Client: The target is a DUF1579 domain-containing protein, with this sequence: MTRSSNVDQLNILIGEWETTVPERDVQGRTTFEWLESGGFLIQRSTVQQPDYPDSISVIGATGSDGALQQHYFDSRGVARIYDVVLKDNVLLIFRDGPDWPQRFVGHVSEDGNTIHARLERGTYPGGPLEHDFDMVYSRVRAR

The starting minibinder is: MTVEEELAEYLRKVPPETRRAYLRRLAAQGYPVFELHYRAYLLFPDGQARRELEEIVREYARRRAR

Co-folded model of the target and the binder:
Amino acid sequence: MTRSSNVDQLNILIGEWETTVPERDVQGRTTFEWLESGGFLIQRSTVQQPDYPDSISVIGATGSDGALQQHYFDSRGVARIYDVVLKDNVLLIFRDGPDWPQRFVGHVSEDGNTIHARLERGTYPGGPLEHDFDMVYSRVRAR
Amino acid sequence: MTVEEELAEYLRKVPPETRRAYLRRLAAQGYPVFELHYRAYLLFPDGQARRELEEIVREYARRRAR
């Protein structure tokens, strides 16, 4: 019996979130919405502090094996591709390089209203990852 | 503004050589995600970027037809 596609699991992200990085006193906003024609999730993020980039990401399955990727672009001109896994309310977003590795590990609360995330980075491909910062997503209830 | 227009605005900020390398990776990985970015690149005013995109598309289409 076939189960929901990997893309359908992303429904738990849909909506608007207030984002914070407590360690750095940074605040922002993230939204996720479906692209109406195609099974892609569009993520947009902004940050209140002026030195942080705004970004847009396209999240969806590849055409080869259904694996999910995030295609990230920001206001600095950075472009990155991350692998995405969402399983058992754990959201993993990661890349191995080519410059330095990065990993996001987010735990979605049982009520779906909070994501507690840890971001990690290394200094070279294949090397160890160390804590970078924590991030909290809190669902916006009314707007 | 459409998502394609929004993506194009961000993509124009990416250095040209980096954009080309990125597109080659997309074309190699899969059609659905590549098609969305392809539509965004069609909005570029720069004809050289469009020609490079078209060359990448033809290259991968020939490989898949074999």

Consultant: The structures and binding outcomes here are all computational predictions, and none has been measured.

Client: What does L7A/Q29T/G30H do to the starting binder?

Consultant: It ranks far worse, with no reliable bound structure. Binder L7, in helix 1, rests on the target's I56, V58 and F73, and alanine probably leaves a hollow over those hydrophobic strand residues. Binder Q29 had a hydrogen bond to target Q69, while G30 only grazed target G63. Any of the changes could contribute, and the start remains the baseline.

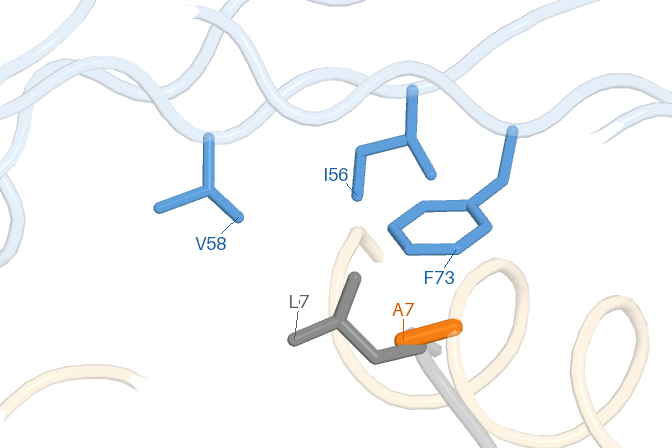
L7A is overlaid on the baseline pose near target I56, V58 and F73, with the old side chain gray, the new one orange and target residues blue. Each close-up shows one of several predicted models, with close polar atoms joined by dashes; some don't hold up in repeat predictions, and the text doesn't count them.

Client: How does V14N/L36I fare?

Consultant: This candidate comes out far behind in the prediction, and its placement is uncertain. Binder V14, in the loop after helix 1, lies against target G77 and A79, which offer little to a polar amide. Binder L36, in helix 3, covers target L35 and V58, where isoleucine's earlier branch may fit poorly.

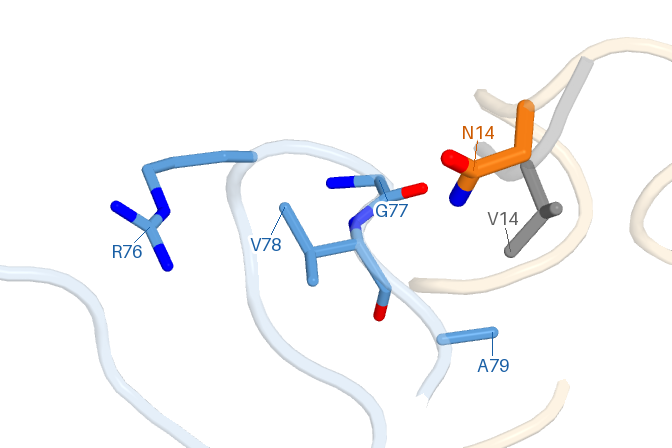
V14N is overlaid on the baseline pose beside target G77 and A79.

Client: And Y10T/L11A?

Consultant: It is predicted to bind much more weakly, without a dependable pose. Binder Y10 spreads across target S55, I56, F73, D74 and S75, and binder L11 also meets target F73. Shrinking both likely uncovers much of this patch.

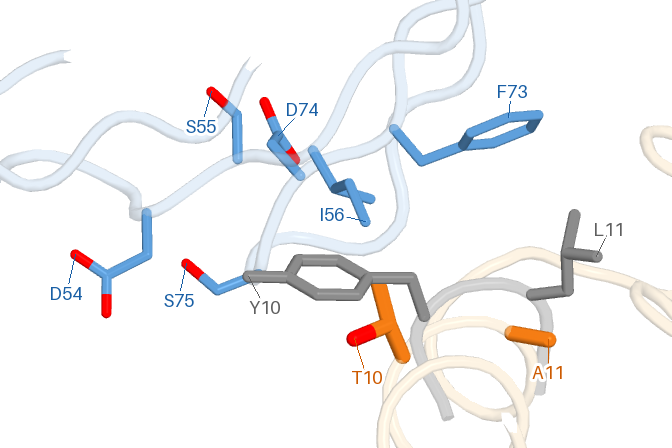
Y10T/L11A is overlaid on the baseline pose near target I56, F73 and S75.

Client: What about P15Y/V33I/L36W?

Consultant: It ranks far worse, and no clear complex emerges. Binder P15 only brushed target G77, and binder V33 sat against target F40 and H71. Tryptophan at binder position 36 may be too bulky over target L35 and V58, but the changes are not separated.

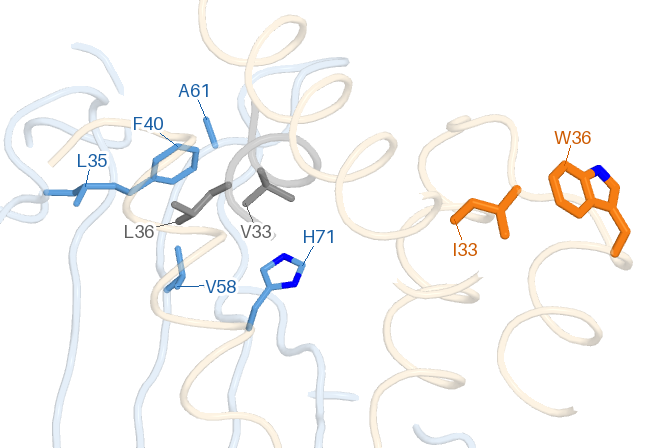
V33I/L36W is overlaid on the baseline pose near target L35, F40, V58 and H71.

Client: What happens with V3I/V14Q?

Consultant: The prediction puts it far behind, with no trustworthy placement. Binder V3, early in helix 1, touches target L35 and I42, and isoleucine keeps its hydrophobic character while adding bulk. Glutamine brings a longer, polar side chain to target G77 and A79, arguably the greater disturbance.

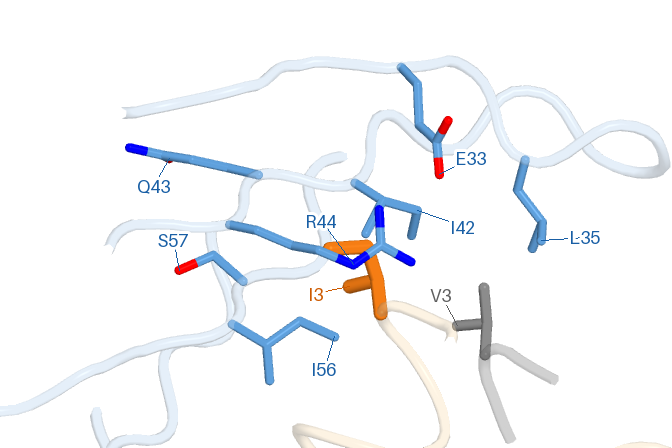
V3I is overlaid on the baseline pose near target L35 and I42.

Client: Where does Q29E/Y31D/R50S land?

Consultant: It ranks about level with the baseline and is not kept. Binder E29 lacks the glutamine's hydrogen bond to target Q69, while D31, in the loop before helix 3, reaches target T62 where tyrosine had no stable contact. Binder position 50 stays off the interface. Binder V33 gains target V58 and binder L26 loses target H71, so gains and losses may cancel.

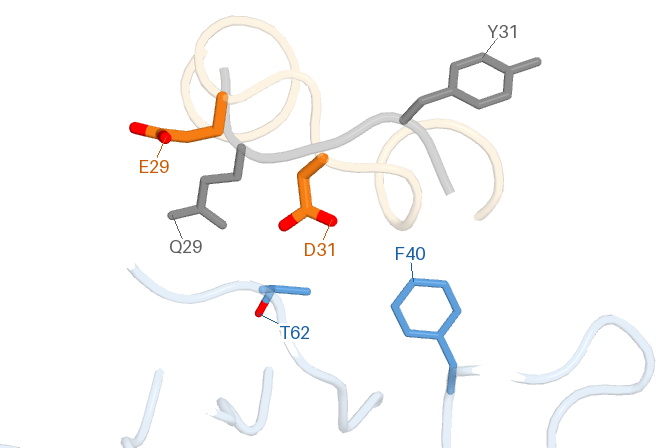
Q29E/Y31D is shown near target F40 and T62, with the old binder overlaid on the new pose.

Client: How about V14K/L26N/V33M?

Consultant: Predicted binding is much weaker, and the pose is unresolved. Lysine puts a charge where binder V14 met target G77 and A79. Asparagine makes binder position 26, in helix 2, polar beside target H71, and methionine is longer than the valine against target F40 and H71. Each alters an existing contact, so the cause is unclear.

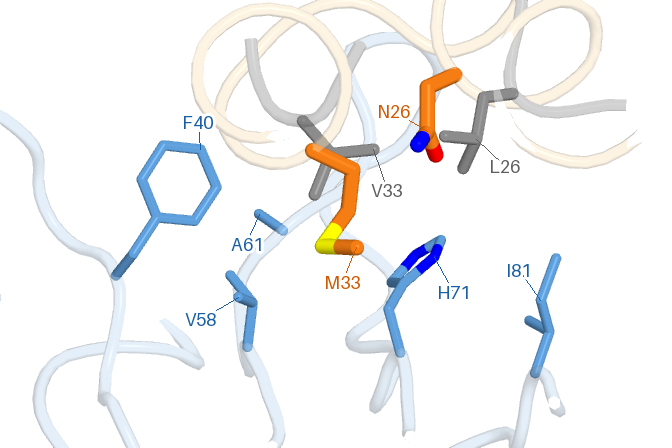
V33M/L26N is overlaid on the baseline pose near target F40 and H71.

Client: What comes of V3L/Y10A?

Consultant: It ranks far worse, with no convincing complex. Leucine reshapes the contact with target L35 and I42, and alanine removes the ring lying over target I56, F73 and their neighbors. The missing ring seems the likelier cause, though it is not isolated.

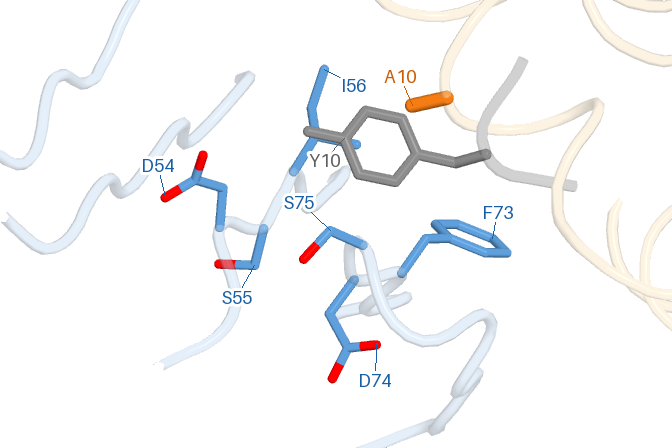
Y10A is shown with target S55, I56, F73, D74 and S75.

Client: And Y31N/P32A?

Consultant: The prediction is essentially a tie, so the baseline stays. Binder N31 picks up target T62, but A32 only skims target F40, which proline rested against at the start of helix 3. Binder Q29 also loses its hydrogen bond to target Q69. This may be another even trade.

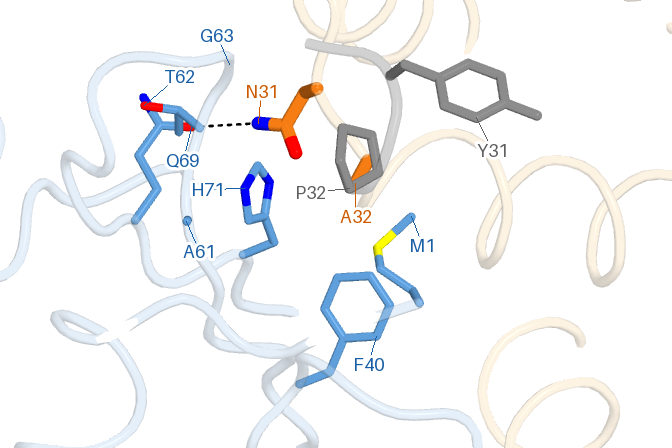
P32A/Y31N is shown near target F40, T62 and Q69.

Client: What does Y10E/L26R/P32V do?

Consultant: It comes out far behind in the prediction, with no settled position on the target. Glutamate replaces the binder's aromatic cover for target I56 and F73 with a negative charge near target D74, plausibly a poor match. Binder L26 against target H71 and binder P32 against target F40 are also replaced, and may share the cost.

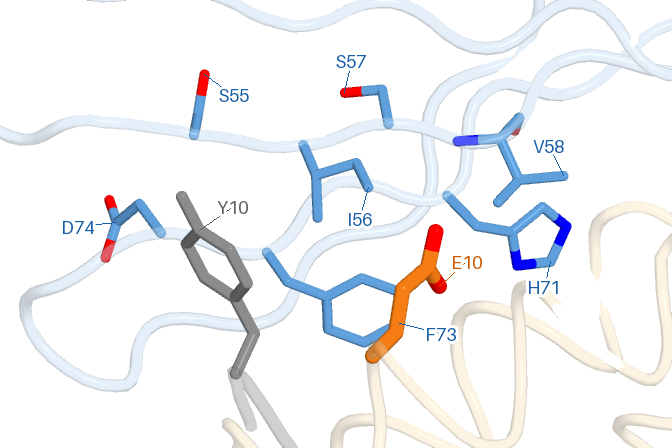
Y10E is overlaid on the baseline pose near target I56, F73 and D74.

Client: How does Y10D/Q29R/P32K compare?

Consultant: It is predicted to bind far more weakly, and cannot be placed reliably. Aspartate is too short to span the tyrosine's patch. The other changes put positive charges where the binder met target Q69 and F40. Threonine, alanine, glutamate and aspartate at binder position 10 all accompany steep drops, suggesting that the ring matters, although none comes alone.

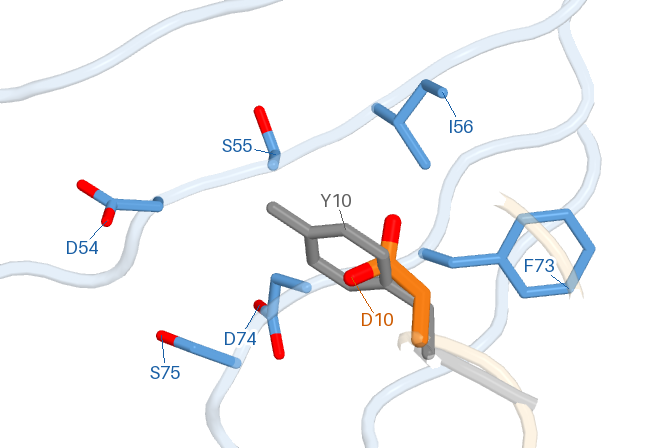
Y10D is overlaid on the baseline pose near target I56, F73 and D74.

Client: What about E6D/K13H/V14Q?

Consultant: It ranks far worse, lacking a credible pose. Binder E6 forms a salt bridge with target R44 and touches target I56; aspartate keeps the charge but may not reach. Binder K13 lay against target S75. Binder V14 again turns polar, a recurring feature of large losses.

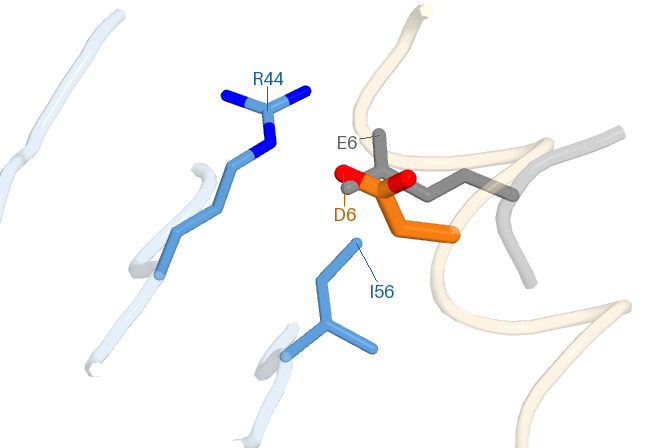
E6D is overlaid on the baseline pose beside target R44 and I56.

Client: What happens with L11M/Y31N?

Consultant: It is predicted to bind more tightly and becomes the baseline. Binder M11 keeps the contact with target F73, and its flexible, sulfur-containing side chain may fit the ring better. Binder N31 adds target T62 and binder V33 adds target V58, while the binder's L26 and Q29 lose target H71 and Q69, respectively. Y31N only tied when paired with P32A, so either methionine helps here or alanine hid a benefit there.

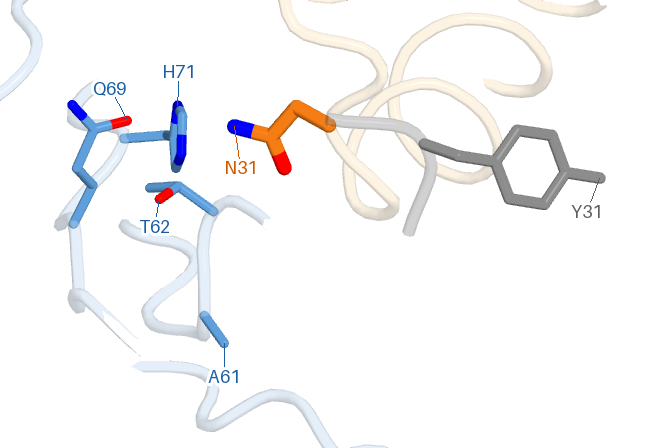
Y31N is shown near target T62, Q69 and H71.

Client: And V14Y/N31S/H37Q on that baseline?

Consultant: It falls far behind in the prediction, with no clear docking position. Tyrosine may crowd target G77 and A79, and serine shortens the binder's reach toward target T62. Glutamine removes the ring of binder H37, which sat in helix 3 against target V58, H71 and F73. Any of these could matter.

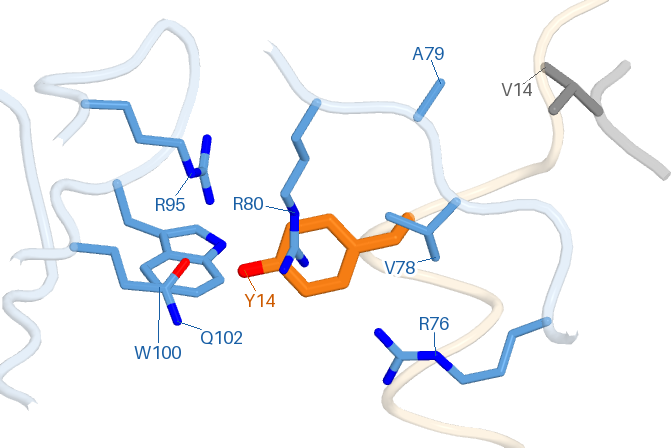
V14Y is overlaid on the baseline pose near target R76, A79 and R80.

Client: How does K13H/N31S fare?

Consultant: It ranks worse and is dropped. Binder H13 still meets target S75, but binder S31 only grazes target T62. That reduced contact is a plausible cause, though losing lysine's charge and reach could also count.

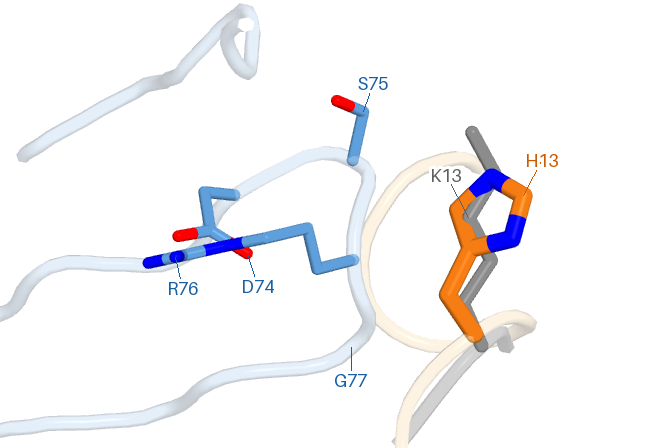
K13H is shown beside target D74, S75 and R76.

Client: What does V33I/L43V/A49S do?

Consultant: It comes out ahead in the prediction, and all three changes join the baseline. Binder I33 keeps target F40 and H71 and trades target V58 for G60. Its extra carbon may fill space above that glycine, which has no side chain. Binder positions 43 and 49 make no lasting target contact, though indirect effects are possible.

Elsewhere, binder K13 gains a hydrogen bond to the backbone of target S75, binder L26 regains target H71, and binder L36 adds target F40. The binder's Y10, R25 and H37 lose the target's D54, I81 and V58, respectively. The earlier drop with V33I therefore probably reflects its companions, P15Y and L36W.

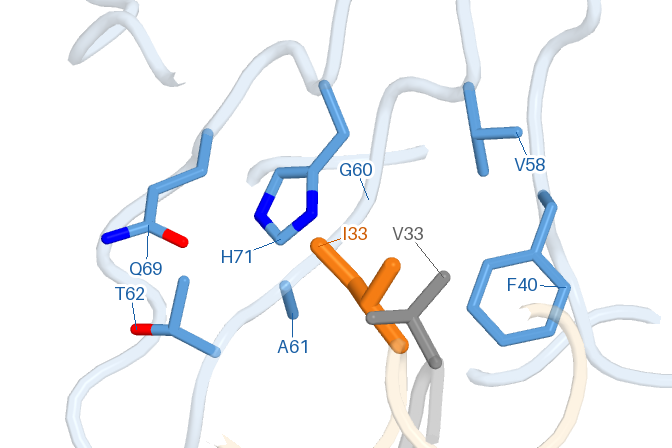
V33I is shown with target F40, V58, G60 and H71.

Client: What about A28E/I33V?

Consultant: It is predicted to bind more weakly, so the baseline holds. Binder V33 keeps target F40 and H71 but touches T62 instead of G60. The binder's K13 and N31 lose hydrogen bonds to target S75 and Q69, and its L26 leaves target H71; new contacts with target D54 and F40 apparently do not compensate. Binder position 28 stays clear of the target, which supports a role for isoleucine without proving it.

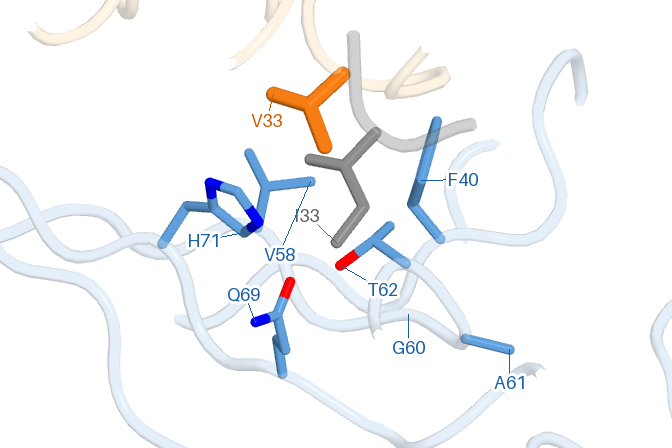
I33V is shown with target F40, G60, T62 and H71.

Client: And E6Q/M11Y?

Consultant: This candidate ranks worse and is not kept. Binder Q6 makes a hydrogen bond to target R44, but gives up the salt bridge and the contact with target I56. Binder Y11 still meets target F73, and binder Y10 regains target D54. Losing the charge pair is a reasonable explanation, though tyrosine's bulk may contribute.

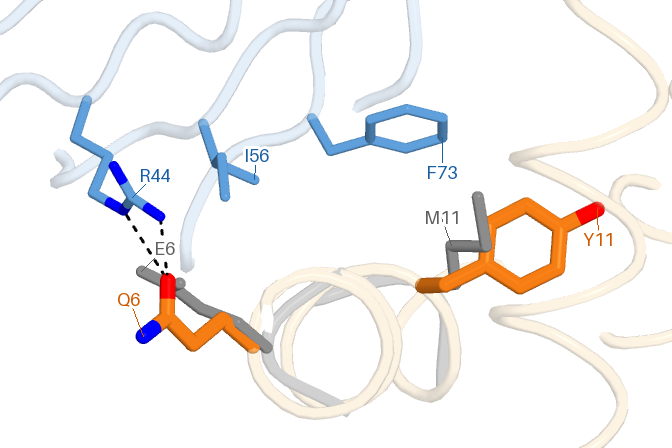
E6Q/M11Y is shown with target R44, I56 and F73.

Client: Which design is best overall?

Consultant: The one carrying L11M/Y31N/V33I/L43V/A49S. It ranks far better than the start, and its interface is predicted with confidence. Its sequence is: MTVEEELAEYMRKVPPETRRAYLRRLAAQGNPIFELHYRAYLVFPDGQSRRELEEIVREYARRRAR

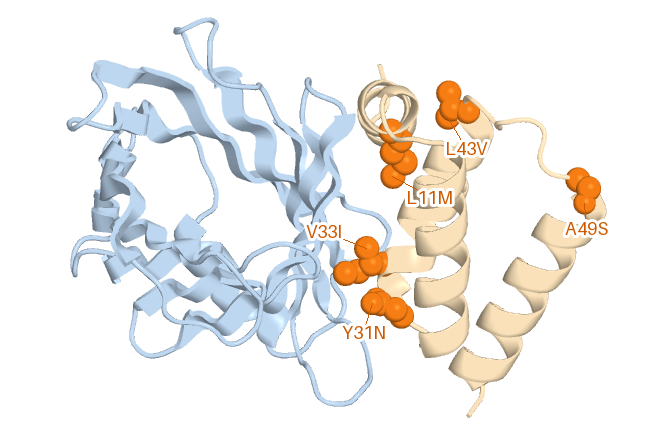
The final complex is shown with the target pale blue, the binder pale orange and the side chains that differ from the start as orange spheres.

Client: What does this target want from a binder?

Consultant: The predictions favor close hydrophobic cover of its strands, with polar contacts around the edges. In helix 1, that means binder V3 against target L35 and I42, binder L7 over target I56 and V58, and binder Y10 and M11 at target F73. Compact, nonpolar binder V14 suits target G77 and A79. In helix 3, they favor binder I33 over target F40, G60 and H71, binder L36 over target L35, F40 and V58, and binder H37 against target H71 and F73.

At the edges, they favor binder E6 paired with target R44, binder K13 at the backbone of target S75, and binder N31 reaching target T62 and Q69. Binder Y22 meets target A79 and I81, but is never varied.

They disfavor small or acidic residues at binder position 10, polar or bulky ones at 14, shrinking 7, reshaping 36, and shortening or neutralizing 6. Every candidate combines changes, so these preferences remain inferences.